Biochemist: What surface of the target does the binder cover?

Structural biologist: A patch made of a helix, neighbouring strands and a long loop, on a putative Se/S carrier protein-like domain-containing protein from Lentisphaerota. Every structure and every effect on binding here is computed by a predictive model, not measured.

Biochemist: We start from these sequences.

Target: MSNKILLTFNSTRDVILAEKECKKNGFECIAVPTPREYSSRCGIALEVPITLKEVVIELMKKTKRPFSYYLKN

Minibinder: NLEDLNDLKDFAEDLFEEFKDEIKELYRNNPEIDKEILEEYIIFLKMHLNLIKRTVREAEEGKMSKEKAEDEIFFDIERMKYIYEEALN

Predicted structure:
């Protein structure tokens, strides 16, 4: 059962900035090495609890930085 | 023979220390750069080194072939290099 989503970004700096935005808003997030199956040159992704999916996605859209998200198994 | 995997692990450890030292020198020479951001790059480099160490252990335990372990280690080394290059820019 998946209880997390994974957010991927185009750069490590974007990951760091996204992580700071989540923490600033009190949203739990954890930086992890990007699983190899996600075809990303950026080696770090963010894990977020599935219960925070909608609020975190909305926050990321406001930053206007490109990102993708996936249900993590 | 698994000695090659330990040689790659040792190489990756040396690479991590070199990248860490260079990132710390960058901060000392450029105090306007956010120290917390540079520390995050070091943390991310360490995450990949730890993946490499785990890959070696899995191969030693027979859970992964030598060829697969080498491929995984080279991949993680390349990610360390990309993270380091981003920290310099």
């Amino acid at each position: 059962m998946s209880n997390k989503i994974l957010l991927t970004f185009n750069s490590t700096r974007d990951v760091i900035l996204a992580e700071k935005e989540c923490k600033k808003n009190g949203f739990e997030c954890i930086a992890v090495p990007t699983p190899r199956e996600y075809s990303s040159r950026c080696g770090i992704a963010l894990e977020v609890p599935i219960t925070l999916k909608e609020v975190v996605i909305e926050l990321m859209k406001k930053t206007k930085r490109p990102f993708s998200y996936y249900l993590k198994n | 023979n698994l000695e090659d995997l330990n040689d790659l692990k040792d190489f990756a450890e040396d690479l991590f220390e070199e990248f860490k030292d260079e990132i710390k020198e960058l901060y000392r020479n450029n105090p306007e750069i956010d120290k917390e951001i540079l520390e995050e790059y070091i943390i991310f480099l360490k995450m990949h080194l730890n993946l490499i160490k785990r890959t070696v252990r899995e191969a030693e335990e027979g859970k992964m072939s030598k060829e697969k372990a080498e491929d995984e280690i080279f991949f993680d080394i390349e990610r360390m290099k990309y993270i380091y290059e981003e920290a310099l820019n």

What does F75I/Y82N do to the binder?

Structural biologist: In the binder's third helix, Phe75 rests against the target's Arg36, and Tyr82 grazes the target's Arg41. The pair is predicted to be tolerated, without a gain, so the starting sequence remains the working design. Ile75 still meets Arg36, while Asn82 has no lasting contact. Neither ring appears essential.

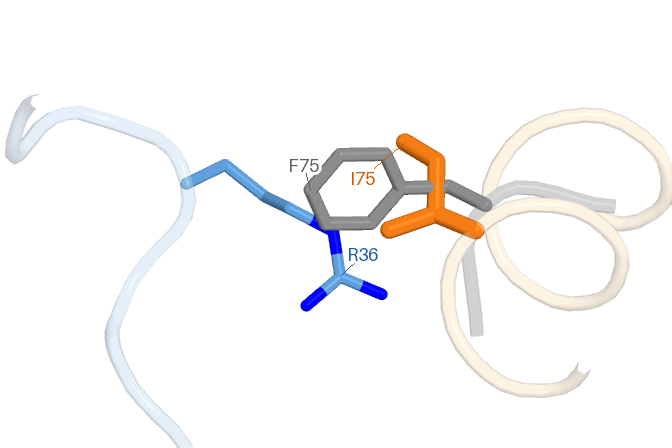
F75I beside the target's Arg36, with the old side chain gray, the new one orange and target residues blue. Each close-up shows one of several predicted models, with close polar atoms joined by dashes; a bond that most other predictions lack is treated as absent in the text.

Biochemist: And F44V/M47L, in the second helix?

Structural biologist: Phe44 lies across the target's Thr12, Val15, Ile16, Ala31 and Ile44, and Met47 covers its Ala31 and Pro33. This design is expected to be a much weaker binder. Val44 reaches only Thr12 and Ile44, and Leu47 only Pro33. A nonpolar patch is probably left underfilled, though the mutations cannot be judged separately.

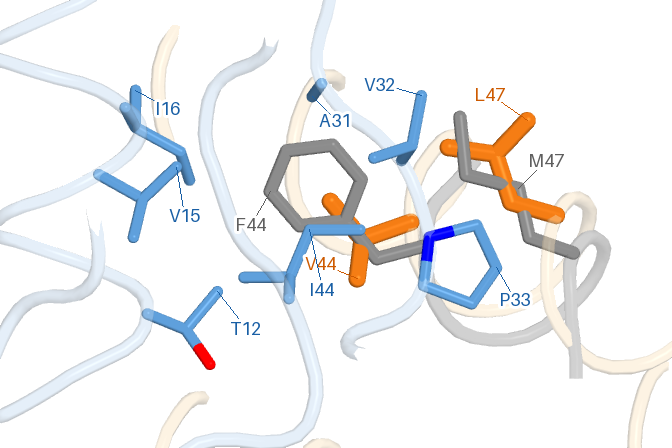
F44V/M47L with the target's Thr12, Val15, Ile16, Ala31, Pro33 and Ile44.

Biochemist: What about E72Y/F75I?

Structural biologist: Glu72 forms a salt bridge with the target's Arg36, which Phe75 also touches. The combination is predicted to be advantageous and becomes the working design. Tyr72 and Ile75 both lie against Arg36. The binder's Asp71 loses its salt bridge to that arginine, but Asp76 gains one, Thr55 adds a hydrogen bond and Leu51 moves into contact. Enclosing the arginine while still pairing its charge may explain the gain, which I can't assign to either mutation alone.

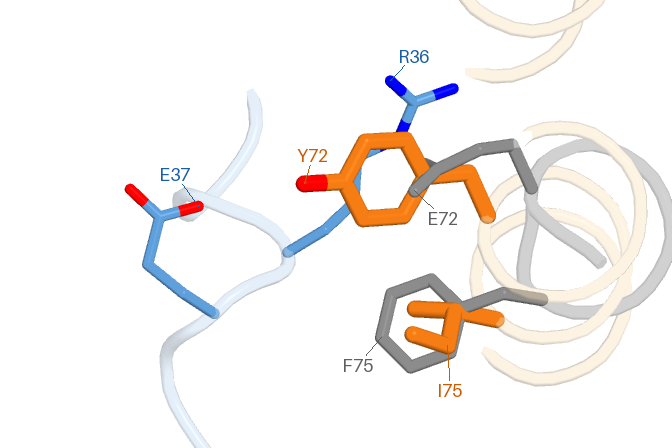
E72Y/F75I beside the target's Arg36 and Glu37.

Biochemist: How does Y72F/R79G compare with that?

Structural biologist: Tyr72 flanks the target's Arg36. Arg79 hydrogen-bonds to the target's backbone at Thr34, Pro35, Tyr38 and Ser40, and touches Gly43. The prediction is that this pair is severely damaging. Phe72 keeps its contact, but Gly79 merely brushes Arg41 and Cys42 on the target. I suspect the lost hydrogen bonds, and glycine also tends to destabilize helices, although both positions change together.

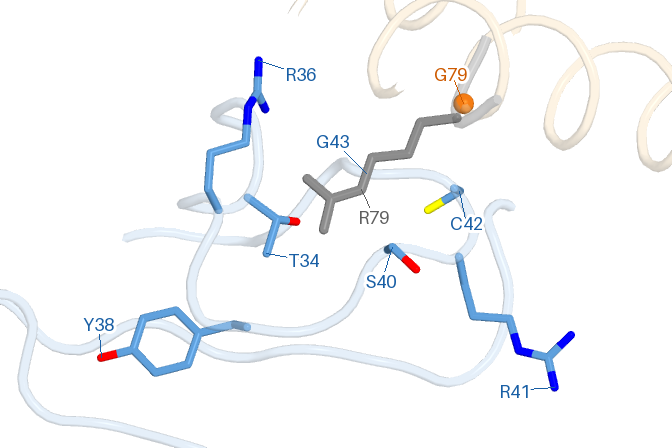
R79G at the target loop, including Thr34, Tyr38, Ser40 and Gly43.

Biochemist: What happens with F44Y?

Structural biologist: In the working design, Phe44 contacts the target's Thr12, Ile16, Ala31 and Ile44. A weaker binder is expected. Tyr44 retains those contacts and hydrogen-bonds to the target's Glu19, while the binder's Ile83 loses touch with Ile44. The contacts offer no clear explanation, but an extra hydrogen bond evidently guarantees nothing.

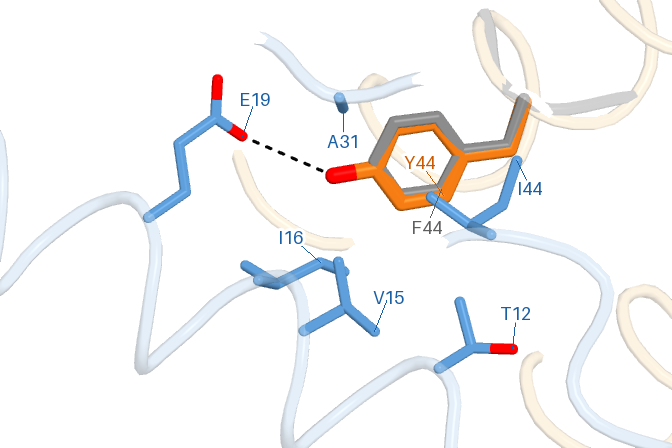
F44Y among the target's Thr12, Val15, Ile16, Glu19, Ala31 and Ile44.

Biochemist: And Y82N/E86D?

Structural biologist: Tyr82 leans on the target's Arg41. Glu86 touches its Ser11 and Thr12, hydrogen-bonding to the Thr12 side chain and the backbone of Thr12 and Arg13. This is expected to be a stronger binder, and both mutations enter the working design. Asn82 only skims Arg41, while Asp86 stays against Thr12 and hydrogen-bonds with Arg13. A short carboxylate may suit the exposed backbone at the start of that target helix, but the contacts show no obvious gain and neither mutation is isolated.

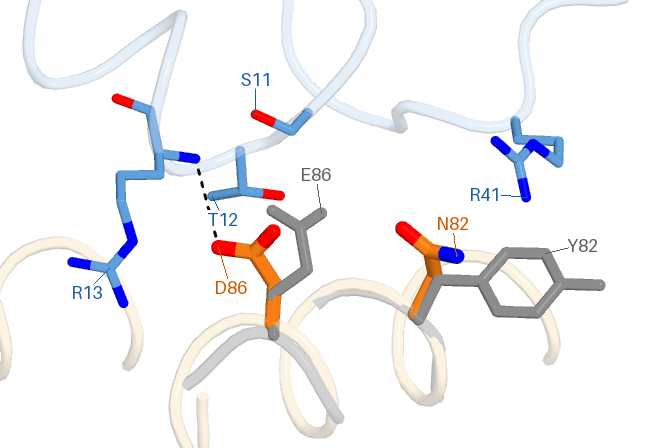
Y82N/E86D with the target's Ser11, Thr12, Arg13 and Arg41.

Biochemist: What does N30D/L51A change?

Structural biologist: Asn30, in a binder loop, has no persistent target contact. Leu51 sits against the target's Pro33, and its backbone hydrogen-bonds to Arg36. Together the mutations are predicted to be damaging. Asp30 still makes no steady contact, and Ala51 hardly reaches Arg36, so the lost cover over Pro33 is the likelier cause.

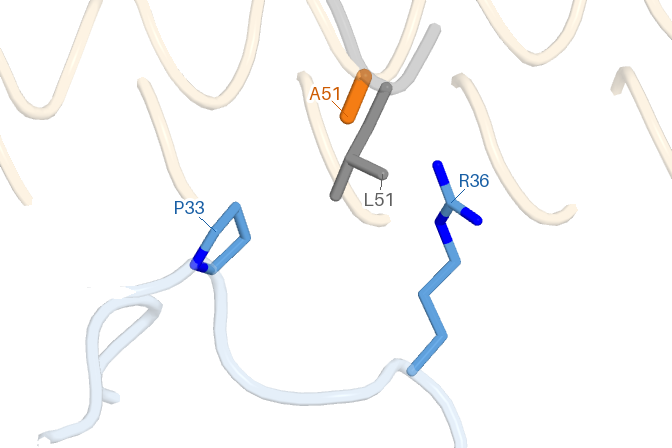
L51A near the target's Pro33 and Arg36.

Biochemist: What about I43R?

Structural biologist: Ile43, in the binder's second helix, makes no regular contact with the target. Arginine there is predicted to be tolerated, and the working design stays the same. Arg43 forms a salt bridge with the target's Glu19, but at the edge of the interface, competition from water may leave little net benefit.

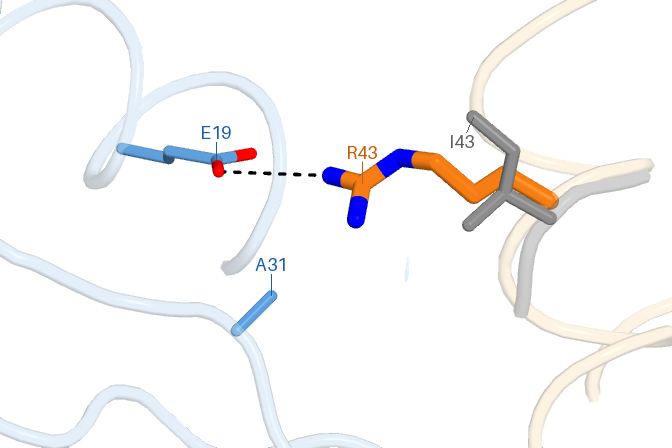
I43R near the target's Glu19 and Ala31.

Biochemist: And L51A by itself?

Structural biologist: Again it removes the leucine that meets the target's Pro33 and makes a backbone hydrogen bond to Arg36. The result is expected to be a weaker binder. Ala51 loses both interactions, so this mutation suffices to explain the result with N30D. In this setting, the binder seems to need that cover over Pro33.

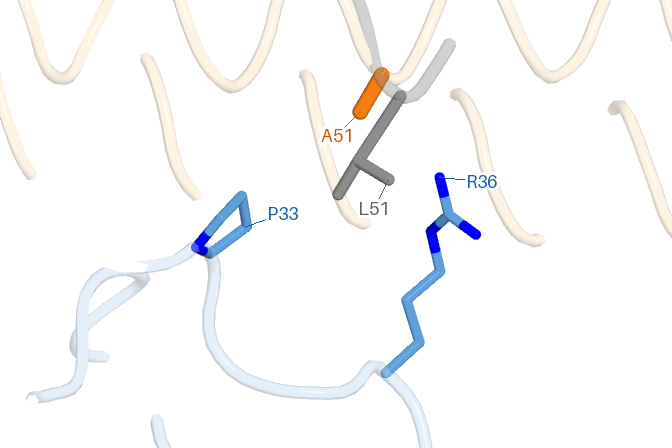
L51A with the target's Pro33 and Arg36.

Biochemist: How does H48L fare?

Structural biologist: His48 touches the target's Gly43 and hydrogen-bonds to its backbone. Leucine is predicted to be advantageous, and it joins the working design. Leu48 itself makes only light contact with Pro33 and Gly43, but the binder's Phe44 regains Val15, Met47 regains Ala31, and Leu51 lies against Arg36 instead of hydrogen-bonding to it. Perhaps leucine is easier to bury than histidine and lets its neighbours settle.

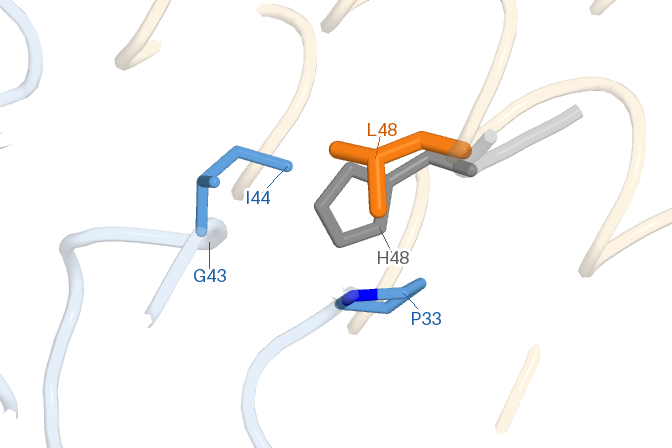
H48L beside the target's Pro33, Gly43 and Ile44.

Biochemist: What does Y41K do?

Structural biologist: Tyr41 spans Thr12 and Ile16 on the target helix. Lysine is predicted to be highly damaging. Lys41 keeps only Thr12, the binder's Ile83 loses Thr12 and Ile44, and Arg79 loses its bond to Ser40. A flexible, charged side chain probably covers this surface poorly, and the target's nearby Arg13 may repel it.

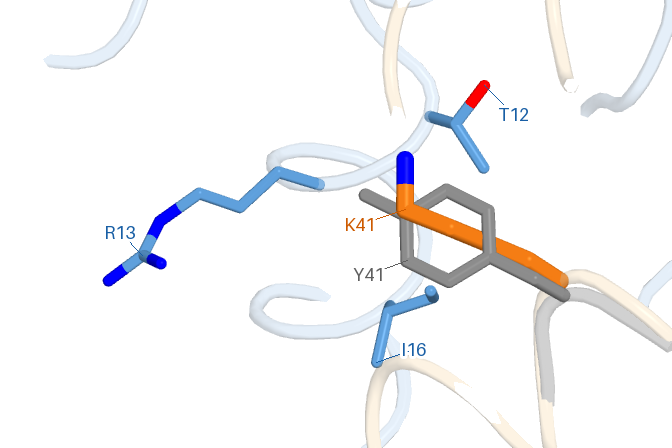
Y41K with the target's Thr12, Arg13 and Ile16.

Biochemist: And I43R/F44Y together?

Structural biologist: Ile43 has no steady partner, while Phe44 covers the target's Thr12, Val15, Ile16, Ala31 and Ile44. Predicted binding is essentially unchanged, so the pair is tolerated but not kept. Tyr44 preserves those contacts, and both new side chains engage the target's Glu19. Arg43 also comes near the target's Lys23, whose like charge may offset the salt bridge.

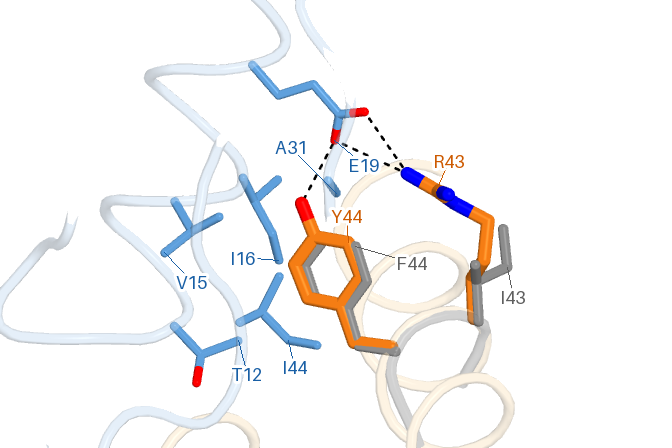
I43R/F44Y near the target's Glu19, with Thr12, Val15, Ile16, Ala31 and Ile44.

Biochemist: What about R79S?

Structural biologist: Arg79 still bonds to the target's backbone at Thr34, Pro35, Tyr38 and Ser40. With serine, a weaker binder is expected. Ser79 makes just a glancing contact with Gly43 and none of those bonds. The loop seems to need a long side chain that can donate hydrogen bonds in several directions.

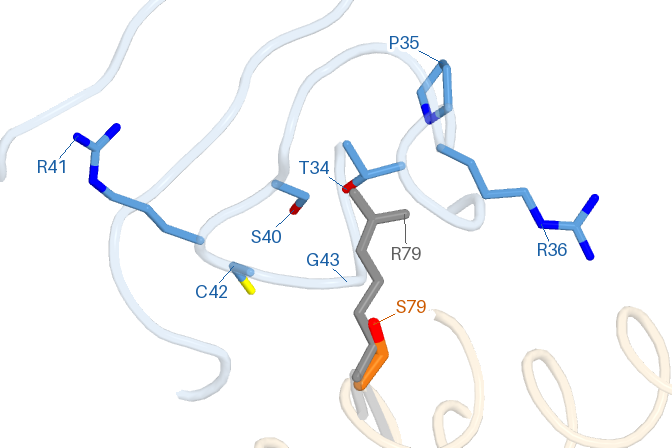
R79S at the target loop, including Thr34, Pro35, Ser40 and Gly43.

Biochemist: And M47I/L51A?

Structural biologist: Met47 touches the target's Ala31, and Leu51 its Pro33 and Arg36. This pair is predicted to be tolerated, leaving the working design as it is. Ile47 reaches Ala31, Pro33 and Ile44, while Ala51 contacts Pro33 and makes a backbone hydrogen bond to Arg36. Isoleucine may compensate for the smaller residue, although Leu48 is also new since L51A appeared alone.

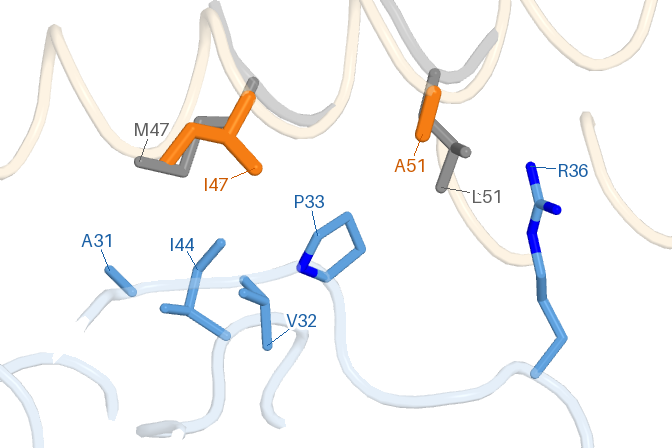
M47I/L51A with the target's Ala31, Val32, Pro33, Arg36 and Ile44.

Biochemist: How does F44Y alone behave in the present working design?

Structural biologist: Phe44 again occupies the patch from the target's Thr12, Val15 and Ile16 across to Ala31 and Ile44. Here tyrosine is predicted to be tolerated, with no advantage, and is not kept. It holds all those contacts and hydrogen-bonds to Glu19. Its effect apparently depends on the surrounding binder sequence, and the hydroxyl brings no predicted gain in any setting.

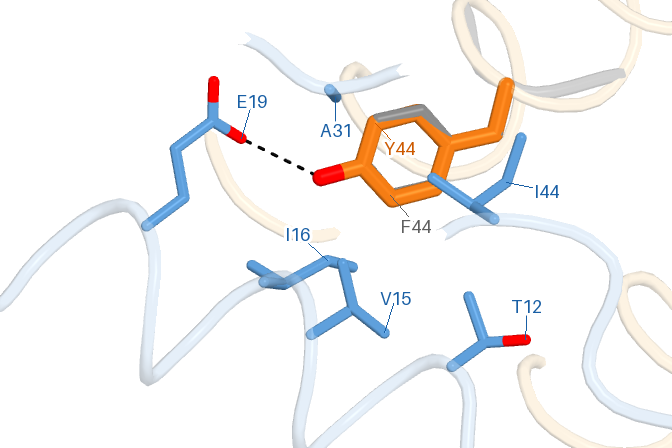
F44Y with the target's Thr12, Val15, Ile16, Glu19, Ala31 and Ile44.

Biochemist: What does E36Q do?

Structural biologist: The binder's Glu36 only just reaches the target's Lys20. Glutamine is predicted to be neutral, so the working design stands. Gln36 has no lasting contact, which suggests that this peripheral charge contributes little.

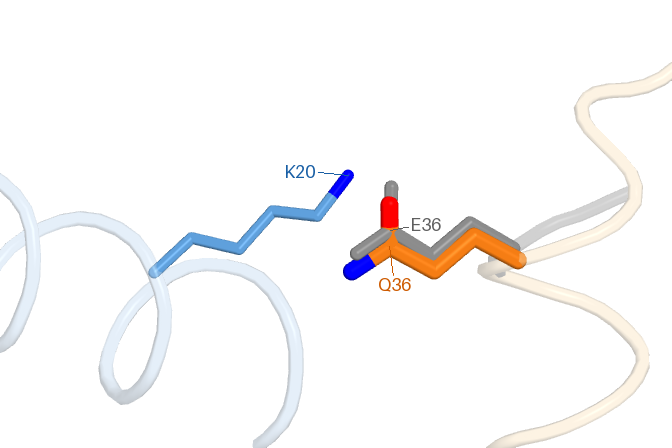
E36Q near the target's Lys20.

Biochemist: And D76E?

Structural biologist: Asp76 makes the salt bridge to the target's Arg36. The mutation is predicted to be very damaging. The model cannot place this binder reliably, so there are no new contacts to interpret. Since the charge is conserved, the extra methylene may not fit the arrangement around Arg36, but that is conjecture.

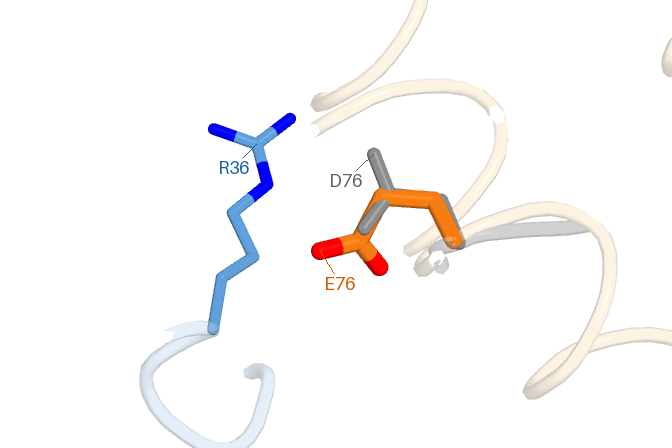
D76E laid onto the working design's pose, beside the target's Arg36.

Biochemist: Which design is best overall?

Structural biologist: The one carrying H48L/E72Y/F75I/Y82N/E86D. It is expected to be a much stronger binder than the start, and its interface is predicted with confidence.

Final design: NLEDLNDLKDFAEDLFEEFKDEIKELYRNNPEIDKEILEEYIIFLKMLLNLIKRTVREAEEGKMSKEKAEDYIFIDIERMKNIYEDALN

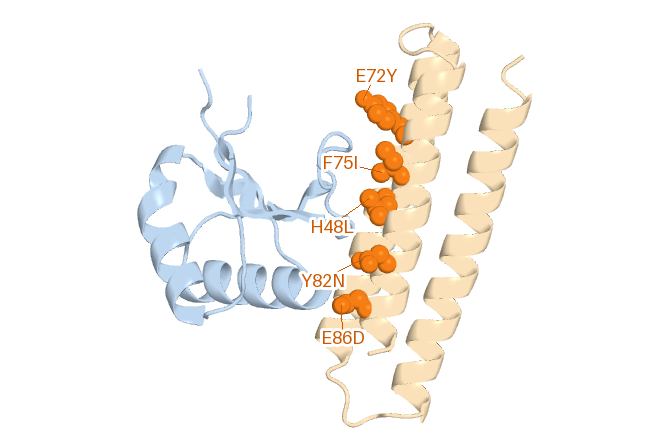
The final complex, with the target pale blue, the binder pale orange and side chains that differ from the start as orange spheres.

Biochemist: So what does this target want from a binder?

Structural biologist: The predictions favor aromatic residues at binder positions 41 and 44 over the target's Thr12, Ile16 and adjoining nonpolar patch. They favor leucine at 48, and enough nonpolar bulk between 47 and 51 to cover Ala31 and Pro33. On the target loop, they favor Arg79 bonding to the backbone, and Tyr72 and Ile75 flanking Arg36 while Asp76 pairs with its charge. Asp86, introduced together with Asn82, sits at the start of the target helix.

They argue against lysine at 41, shrinking 44 and 47 together, small residues at 79, glutamate at 76, and alanine at 51 without support from its neighbours. Extra polar contacts to the target's Glu19 bring no predicted benefit.